User: The target is a carrier domain-containing protein from Methylogaea oryzae.

Target sequence: MKEEILAKVAEYIINAGDLKLKPEEVTENLSLKDDLDLDSVGSLTAIMDLEEHYDIVVEDKQLLGLQTVGDVVALIESGLAAKS

Starting binder sequence: SNKTPAEKAEIQKKADKIKDLVLKLLKEGTPIPEAAELLRKELEKEGVPEKVIDIFVRHAKLAFFIFKSGSGIPAETVARKAGKFLAQQLIKQ

Computed backbone of the complex, before any changes:
């Protein structure tokens, strides 16, 4: 379910960036860099942790181009769809 | 997984060694393929499981690429995050 994916994505983003946010404050429209102050290495870390958590395959170029929380959610959804 | 305090301390020592190596390689401008090989060798010396080595080296190559592409992220920040990532991967084992 998309809401469960969003909650998990928020958890991993907060951890990767050492952010002082509650998970419910992380919405899909937020920019990783501009709204969450998460640098590209932090984004990389969060997404690779999510890749392992969901046991999906994410290609390197997909890891480097994401801009919003919603982009990350969509990436996870796509990876889950591909493995079923 | 359930790690004892002694196991967590050993994991943190390994992660700190790798963080220091990452920092050195970033500051020296080491080419990505060479940096990846040096990191793999050091991880093997530390007894890191092969699966974790593969995961970490992939992260490091991409982090180096981001750093070299002019991201503005300090080398110290990249190295610290790499060390944190490694420690977390080892704790999961």
């Amino acid at each position: 379910m998309k809401e469960e994916i969003l909650a998990k994505v928020a958890e991993y983003i907060i951890n990767a960036g050492d952010l002082k946010l509650k998970p419910e404050e992380v919405t899909e429209n937020l920019s990783l860099k501009d709204d969450l102050d998460l640098d590209s290495v932090g984004s990389l870390t969060a997404i690779m942790d999510l890749e392992e958590h969901y046991d999906i395959v994410v290609e390197d170029k997909q890891l480097l181009g994401l801009q919003t929380v919603g982009d990350v959610v969509a990436l996870i959804e796509s990876g889950l769809a591909a493995k079923s | 997984s359930n790690k004892t305090p002694a196991e967590k301390a050993e994991i943190q020592k390994k992660a700190d060694k790798i963080k220091d190596l990452v920092l050195k390689l970033l500051k020296e401008g080491t080419p990505i393929p060479e940096a990846a090989e040096l990191l793999r060798k050091e991880l093997e010396k530390e007894g890191v499981p092969e699966k974790v080595i593969d995961i970490f080296v992939r992260h490091a190559k991409l982090a180096f690429f981001i750093f070299k592409s002019g991201s503005g992220i300090p080398a110290e920040t990249v190295a610290r995050k790499a060390g944190k990532f490694l420690a977390q991967q080892l704790i999961k084992q």

Model: Every structure and binding outcome here comes from computation rather than experiment.

User: What does the binder replacement K81->H do?

Model: It is predicted to boost binding greatly. On binder helix 4, K81 forms a salt bridge with target D39 and rests against V41. Histidine hydrogen-bonds to D39, keeps V41 and adds G42. Its compact ring may fit this surface better, outweighing the binder's lost links to target E52. This design becomes the incumbent, the best so far.

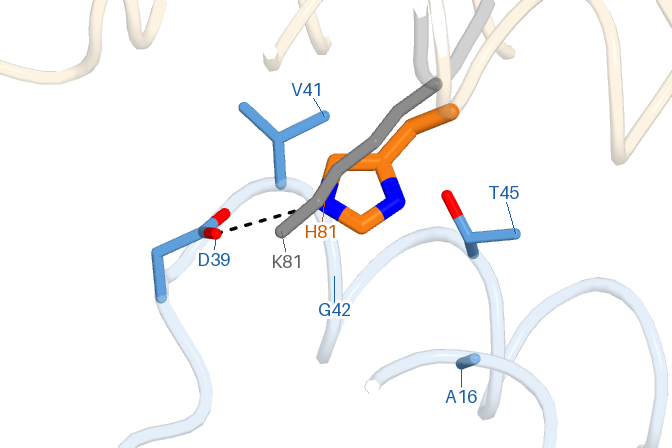
K81->H near target D39, V41 and G42, with the old side chain gray, the new one orange and target residues blue. The close-ups each come from a single predicted structure, whose polar contacts are dashed; the description keeps to bonds found in a majority of the models.

User: What about R58->Y, on helix 3?

Model: Predicted binding diminishes sharply, and no reliable bound arrangement emerges. R58 lies against target M48, pairs with E51 and D60, and hydrogen-bonds to the V58 backbone. Neutral tyrosine cannot form those salt bridges, which probably explains the loss.

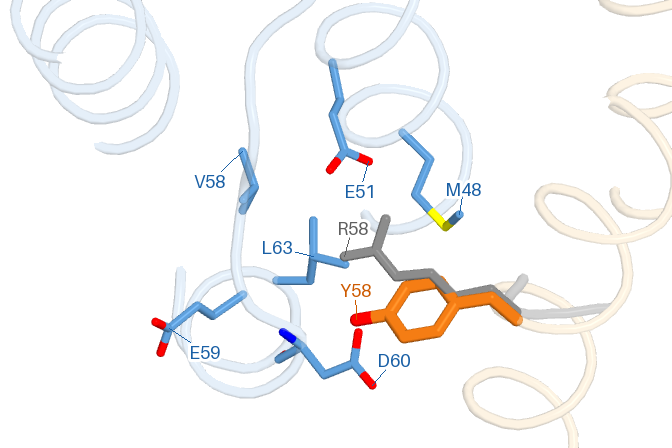
R58->Y overlaid on the incumbent's pose, near target M48, E51 and D60.

User: And R58->K/L62->K/R80->E/H81->N?

Model: The combination is predicted to diminish binding greatly. K58 keeps target M48 and E51, but D60 and the V58 backbone pass to K62, on the same helix. E80 gives up the salt bridge to target D18, and N81 retains only V41. No single replacement can be blamed.

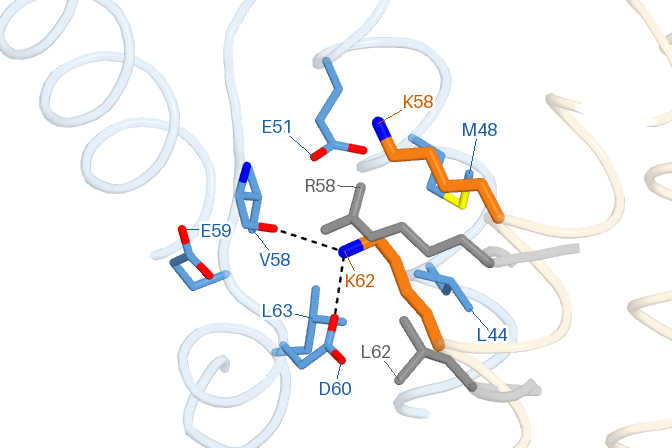
L62->K and R58->K near target E51, V58 and D60.

User: How does F65->L/V78->L/K84->R/Q88->M fare?

Model: It is expected to diminish binding severely. In the incumbent, F65 on helix 3 covers target L64. On helix 4, V78 meets target V41, K84 engages D18 and the N15 backbone, and Q88 grazes N15 and D49. The new design's placement is too uncertain to show which change matters.

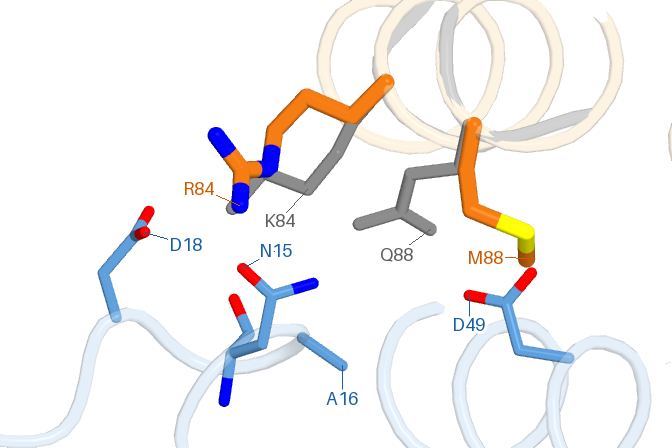
K84->R and Q88->M overlaid on the incumbent's pose, near target N15, D18 and D49.

User: What happens with I66->P/K84->R/F85->W/Q88->L?

Model: Modelled binding diminishes steeply, with no dependable docking. The incumbent's I66 nestles against target S40, V41 and L64, and its F85 against T45, M48 and D49. Proline could disrupt helix 3, though the other replacements may contribute.

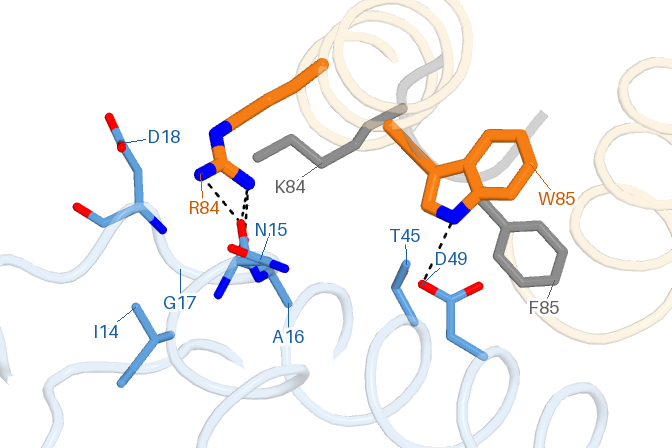
K84->R and F85->W near target N15, D18, T45 and D49.

User: And F85->W alone?

Model: This is predicted to diminish binding greatly. Tryptophan keeps phenylalanine's partners and adds a hydrogen bond to target D49. However, binder R58 leaves target M48, H59 trades T45 for E51, and F65 leaves L64. The larger ring may unsettle helix 3, despite new contacts elsewhere.

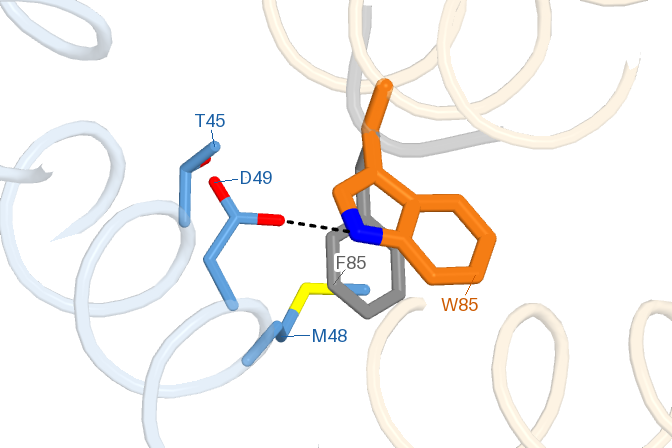
F85->W near target T45, M48 and D49.

User: What about R58->Y/K84->L/F85->Q/Q88->L?

Model: Expected binding diminishes drastically, and the model cannot place the binder with confidence. The design removes the charges facing target E51, D60 and D18, plus the ring over M48. R58->Y is already costly alone, so little can be inferred about the rest.

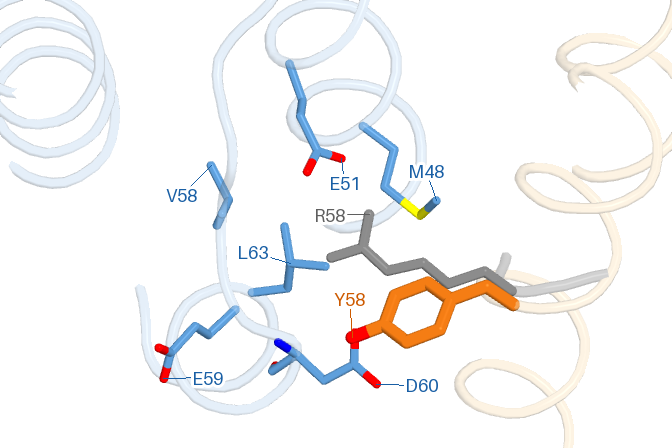
R58->Y overlaid on the incumbent's pose, beside target E51, V58 and D60.

User: What does L62->Y do?

Model: It is predicted to diminish binding substantially. L62 sits against target L44 and D60. Tyrosine keeps both, reaches L63 and L64, and hydrogen-bonds to D60, while binder H81 loses its hydrogen bond to target D39. The binder may shift to accommodate the ring, but the contacts don't explain so large a drop.

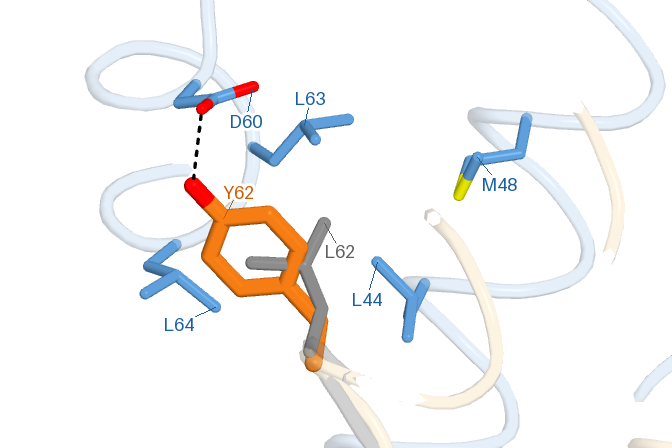
L62->Y near target L44, D60, L63 and L64.

User: And L62->R/I66->L/H81->K/Q89->K?

Model: Predicted binding is about unchanged, so the incumbent stays. R62 pairs with target E51 and takes D60 and the V58 backbone from binder R58. L66 moves from target V41 and L64 toward L44 and L63, and K81 loses G42. On helix 4, K89 replaces a hydrogen bond to target D49 with salt bridges to D49 and E52. Gains and losses may cancel.

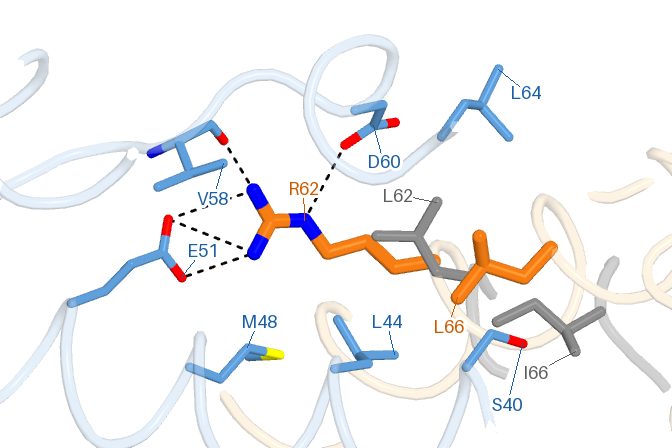
L62->R and I66->L near target S40, L44, E51 and D60.

User: How does Q89->R fare?

Model: It is predicted to boost binding clearly. Glutamine only hydrogen-bonds to target D49, whereas arginine forms salt bridges with D49 and E52. Matching this acidic patch seems to outweigh lost packing, including that of binder F85 against target T45 and D49. This design is the new incumbent, carrying H81 and R89.

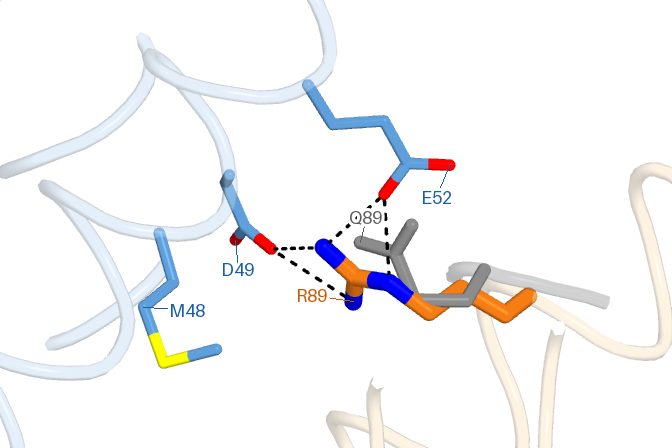
Q89->R near target M48, D49 and E52.

User: What about L62->R/A63->V/Q88->K/R89->K?

Model: Computed binding diminishes heavily. R62 again displaces binder R58 from target D60 and the V58 backbone. On helix 3, V63 meets target L44 where alanine met V41, and I66 also loses V41. K88 only brushes the target, while K89 keeps arginine's salt bridges. Disturbed helix 3 packing is a plausible cause, though nothing isolates it.

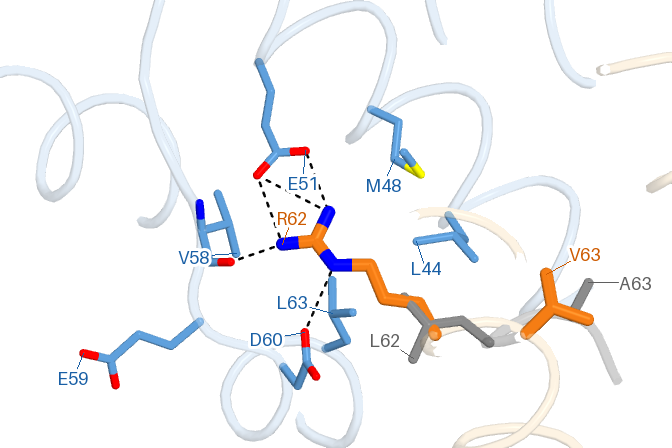
L62->R and A63->V near target L44, E51, V58 and D60.

User: And L62->D/K84->R/F85->L/Q88->E?

Model: The set is predicted to diminish binding severely, leaving no trustworthy bound structure. It puts acids where the incumbent faces target D60 and D49, so repulsion is plausible. It also removes the ring over target M48 and alters the partner of D18.

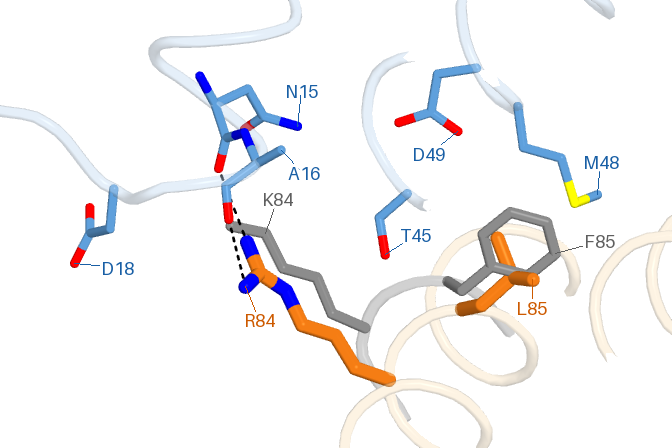
K84->R and F85->L near target N15, D18, M48 and D49.

User: What happens with F85->D?

Model: A large drop in binding is predicted. Phenylalanine covers target M48, whereas aspartate touches T45 and brings its negative charge close to D49. Lost hydrophobic packing and repulsion probably both count, despite a new hydrogen bond from binder R89 to the target's M48 backbone.

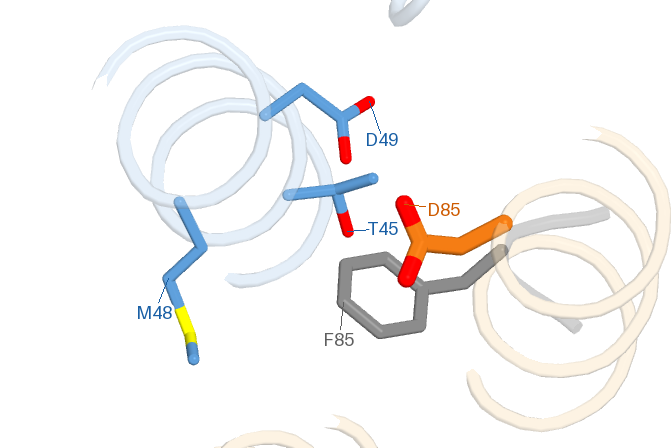
F85->D beside target T45, M48 and D49.

User: And F65->L by itself?

Model: It is predicted to leave binding essentially unchanged. Phenylalanine rests on target L64 and leucine hardly reaches it, suggesting that this contact contributes little. The incumbent keeps F65.

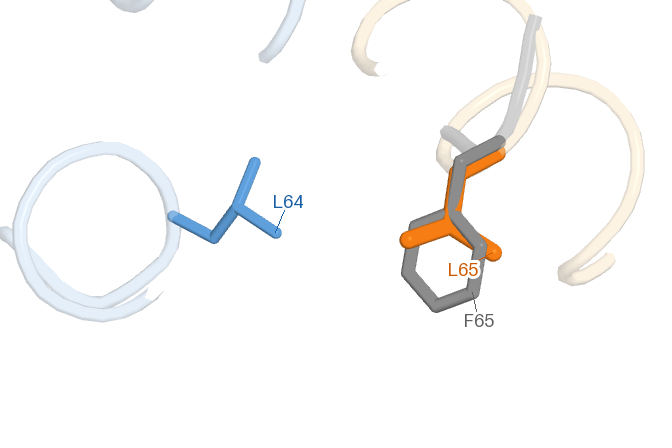
F65->L near target L64.

User: What does L62->R do on its own?

Model: Predicted binding diminishes plainly. Arginine keeps target L44 and gains L63, E51 and the V58 backbone, as well as a salt bridge to D60. But binder R58 loses D60 and that backbone bond, and I66 loses target L64. The arginines appear to compete for partners that R58 already serves.

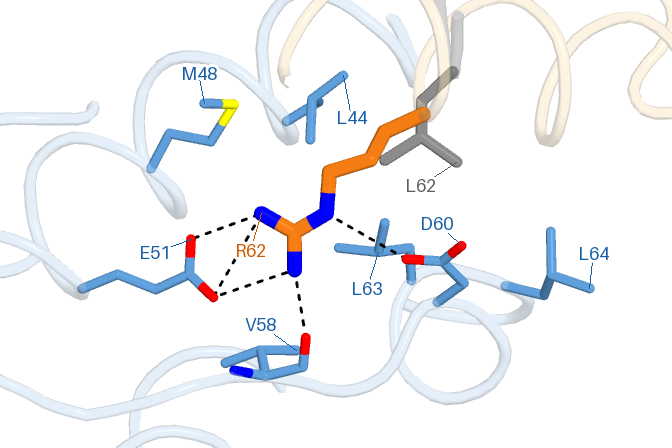
L62->R near target L44, E51, V58 and D60.

User: How does H59->F/K68->Y/R80->K/Q88->K fare?

Model: Together they are predicted to boost binding clearly. On helix 3, H59 touches target L44 and M48 and hydrogen-bonds to T45. Phenylalanine gives up that bond but spreads across V41, L44, T45 and M48, a largely hydrophobic surface. K88 hydrogen-bonds to target N15 and pairs with D49, which glutamine only skims. Binder positions 68 and 80 make no lasting contact in either design. F59 and K88 are the likeliest contributors, though neither is tested alone. All four replacements enter the incumbent.

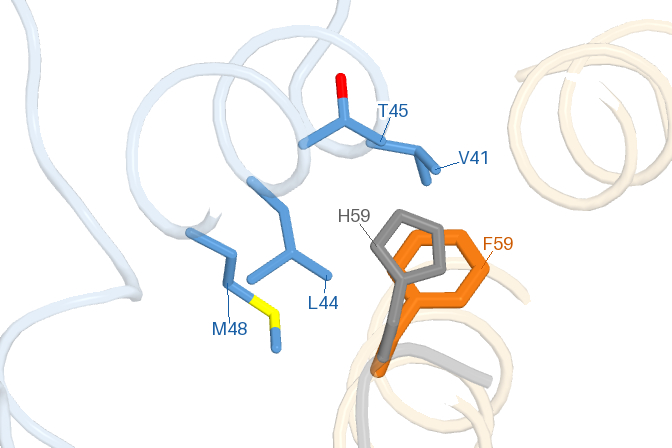
H59->F near target V41, L44, T45 and M48.

User: And R89->K?

Model: Modelled binding stays about level. Lysine preserves the salt bridges to target D49 and E52 and adds packing against E52, suggesting that charge matters more here than shape. The incumbent keeps R89.

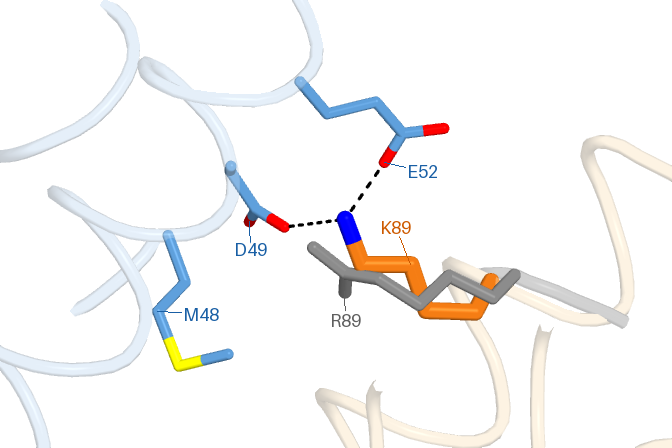
R89->K near target M48, D49 and E52.

User: Which design is best overall, and what does this target want?

Model: The best carries H59->F/K68->Y/R80->K/H81->H's parent replacement K81->H, together with Q88->K/Q89->R, and is predicted to bind far better than the start.

Final binder sequence: SNKTPAEKAEIQKKADKIKDLVLKLLKEGTPIPEAAELLRKELEKEGVPEKVIDIFVRFAKLAFFIFYSGSGIPAETVAKHAGKFLAKRLIKQ

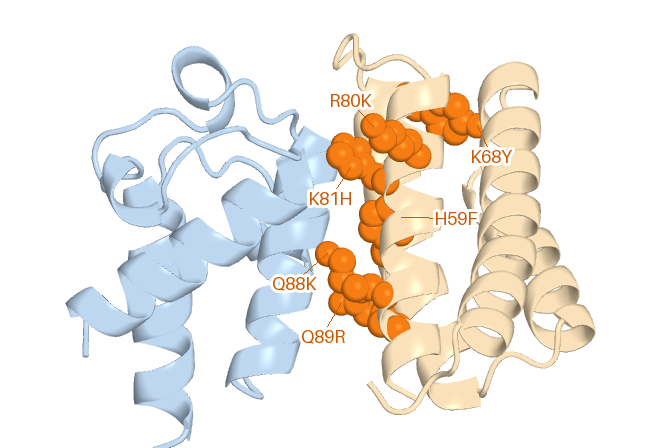
The final complex, with the target pale blue, the binder pale orange and side chains that differ from the start as orange spheres.

The predictions favor hydrophobic packing from binder helices 3 and 4 over target V41, L44, T45 and M48. Binder F59, L62 and F85 cover much of this surface, while A63, I66, V78 and the loop residue I73 surround target V41. Histidine suits binder position 81, joining packing on target V41 and G42 with a hydrogen bond to D39.

Around that core, they favor positive charges facing the target's acids: binder R58 for E51 and D60, K84 for D18, K88 for D49, and arginine or lysine at 89 for D49 and E52. The support for K84 and K88 comes only from contacts and combined replacements. Binder position 65 tolerates leucine.

They disfavor tyrosine at binder position 58, tyrosine or a competing arginine at 62, and tryptophan or aspartate at 85. Extra contacts do not ensure better predicted binding, especially when they come at the expense of a neighbor's.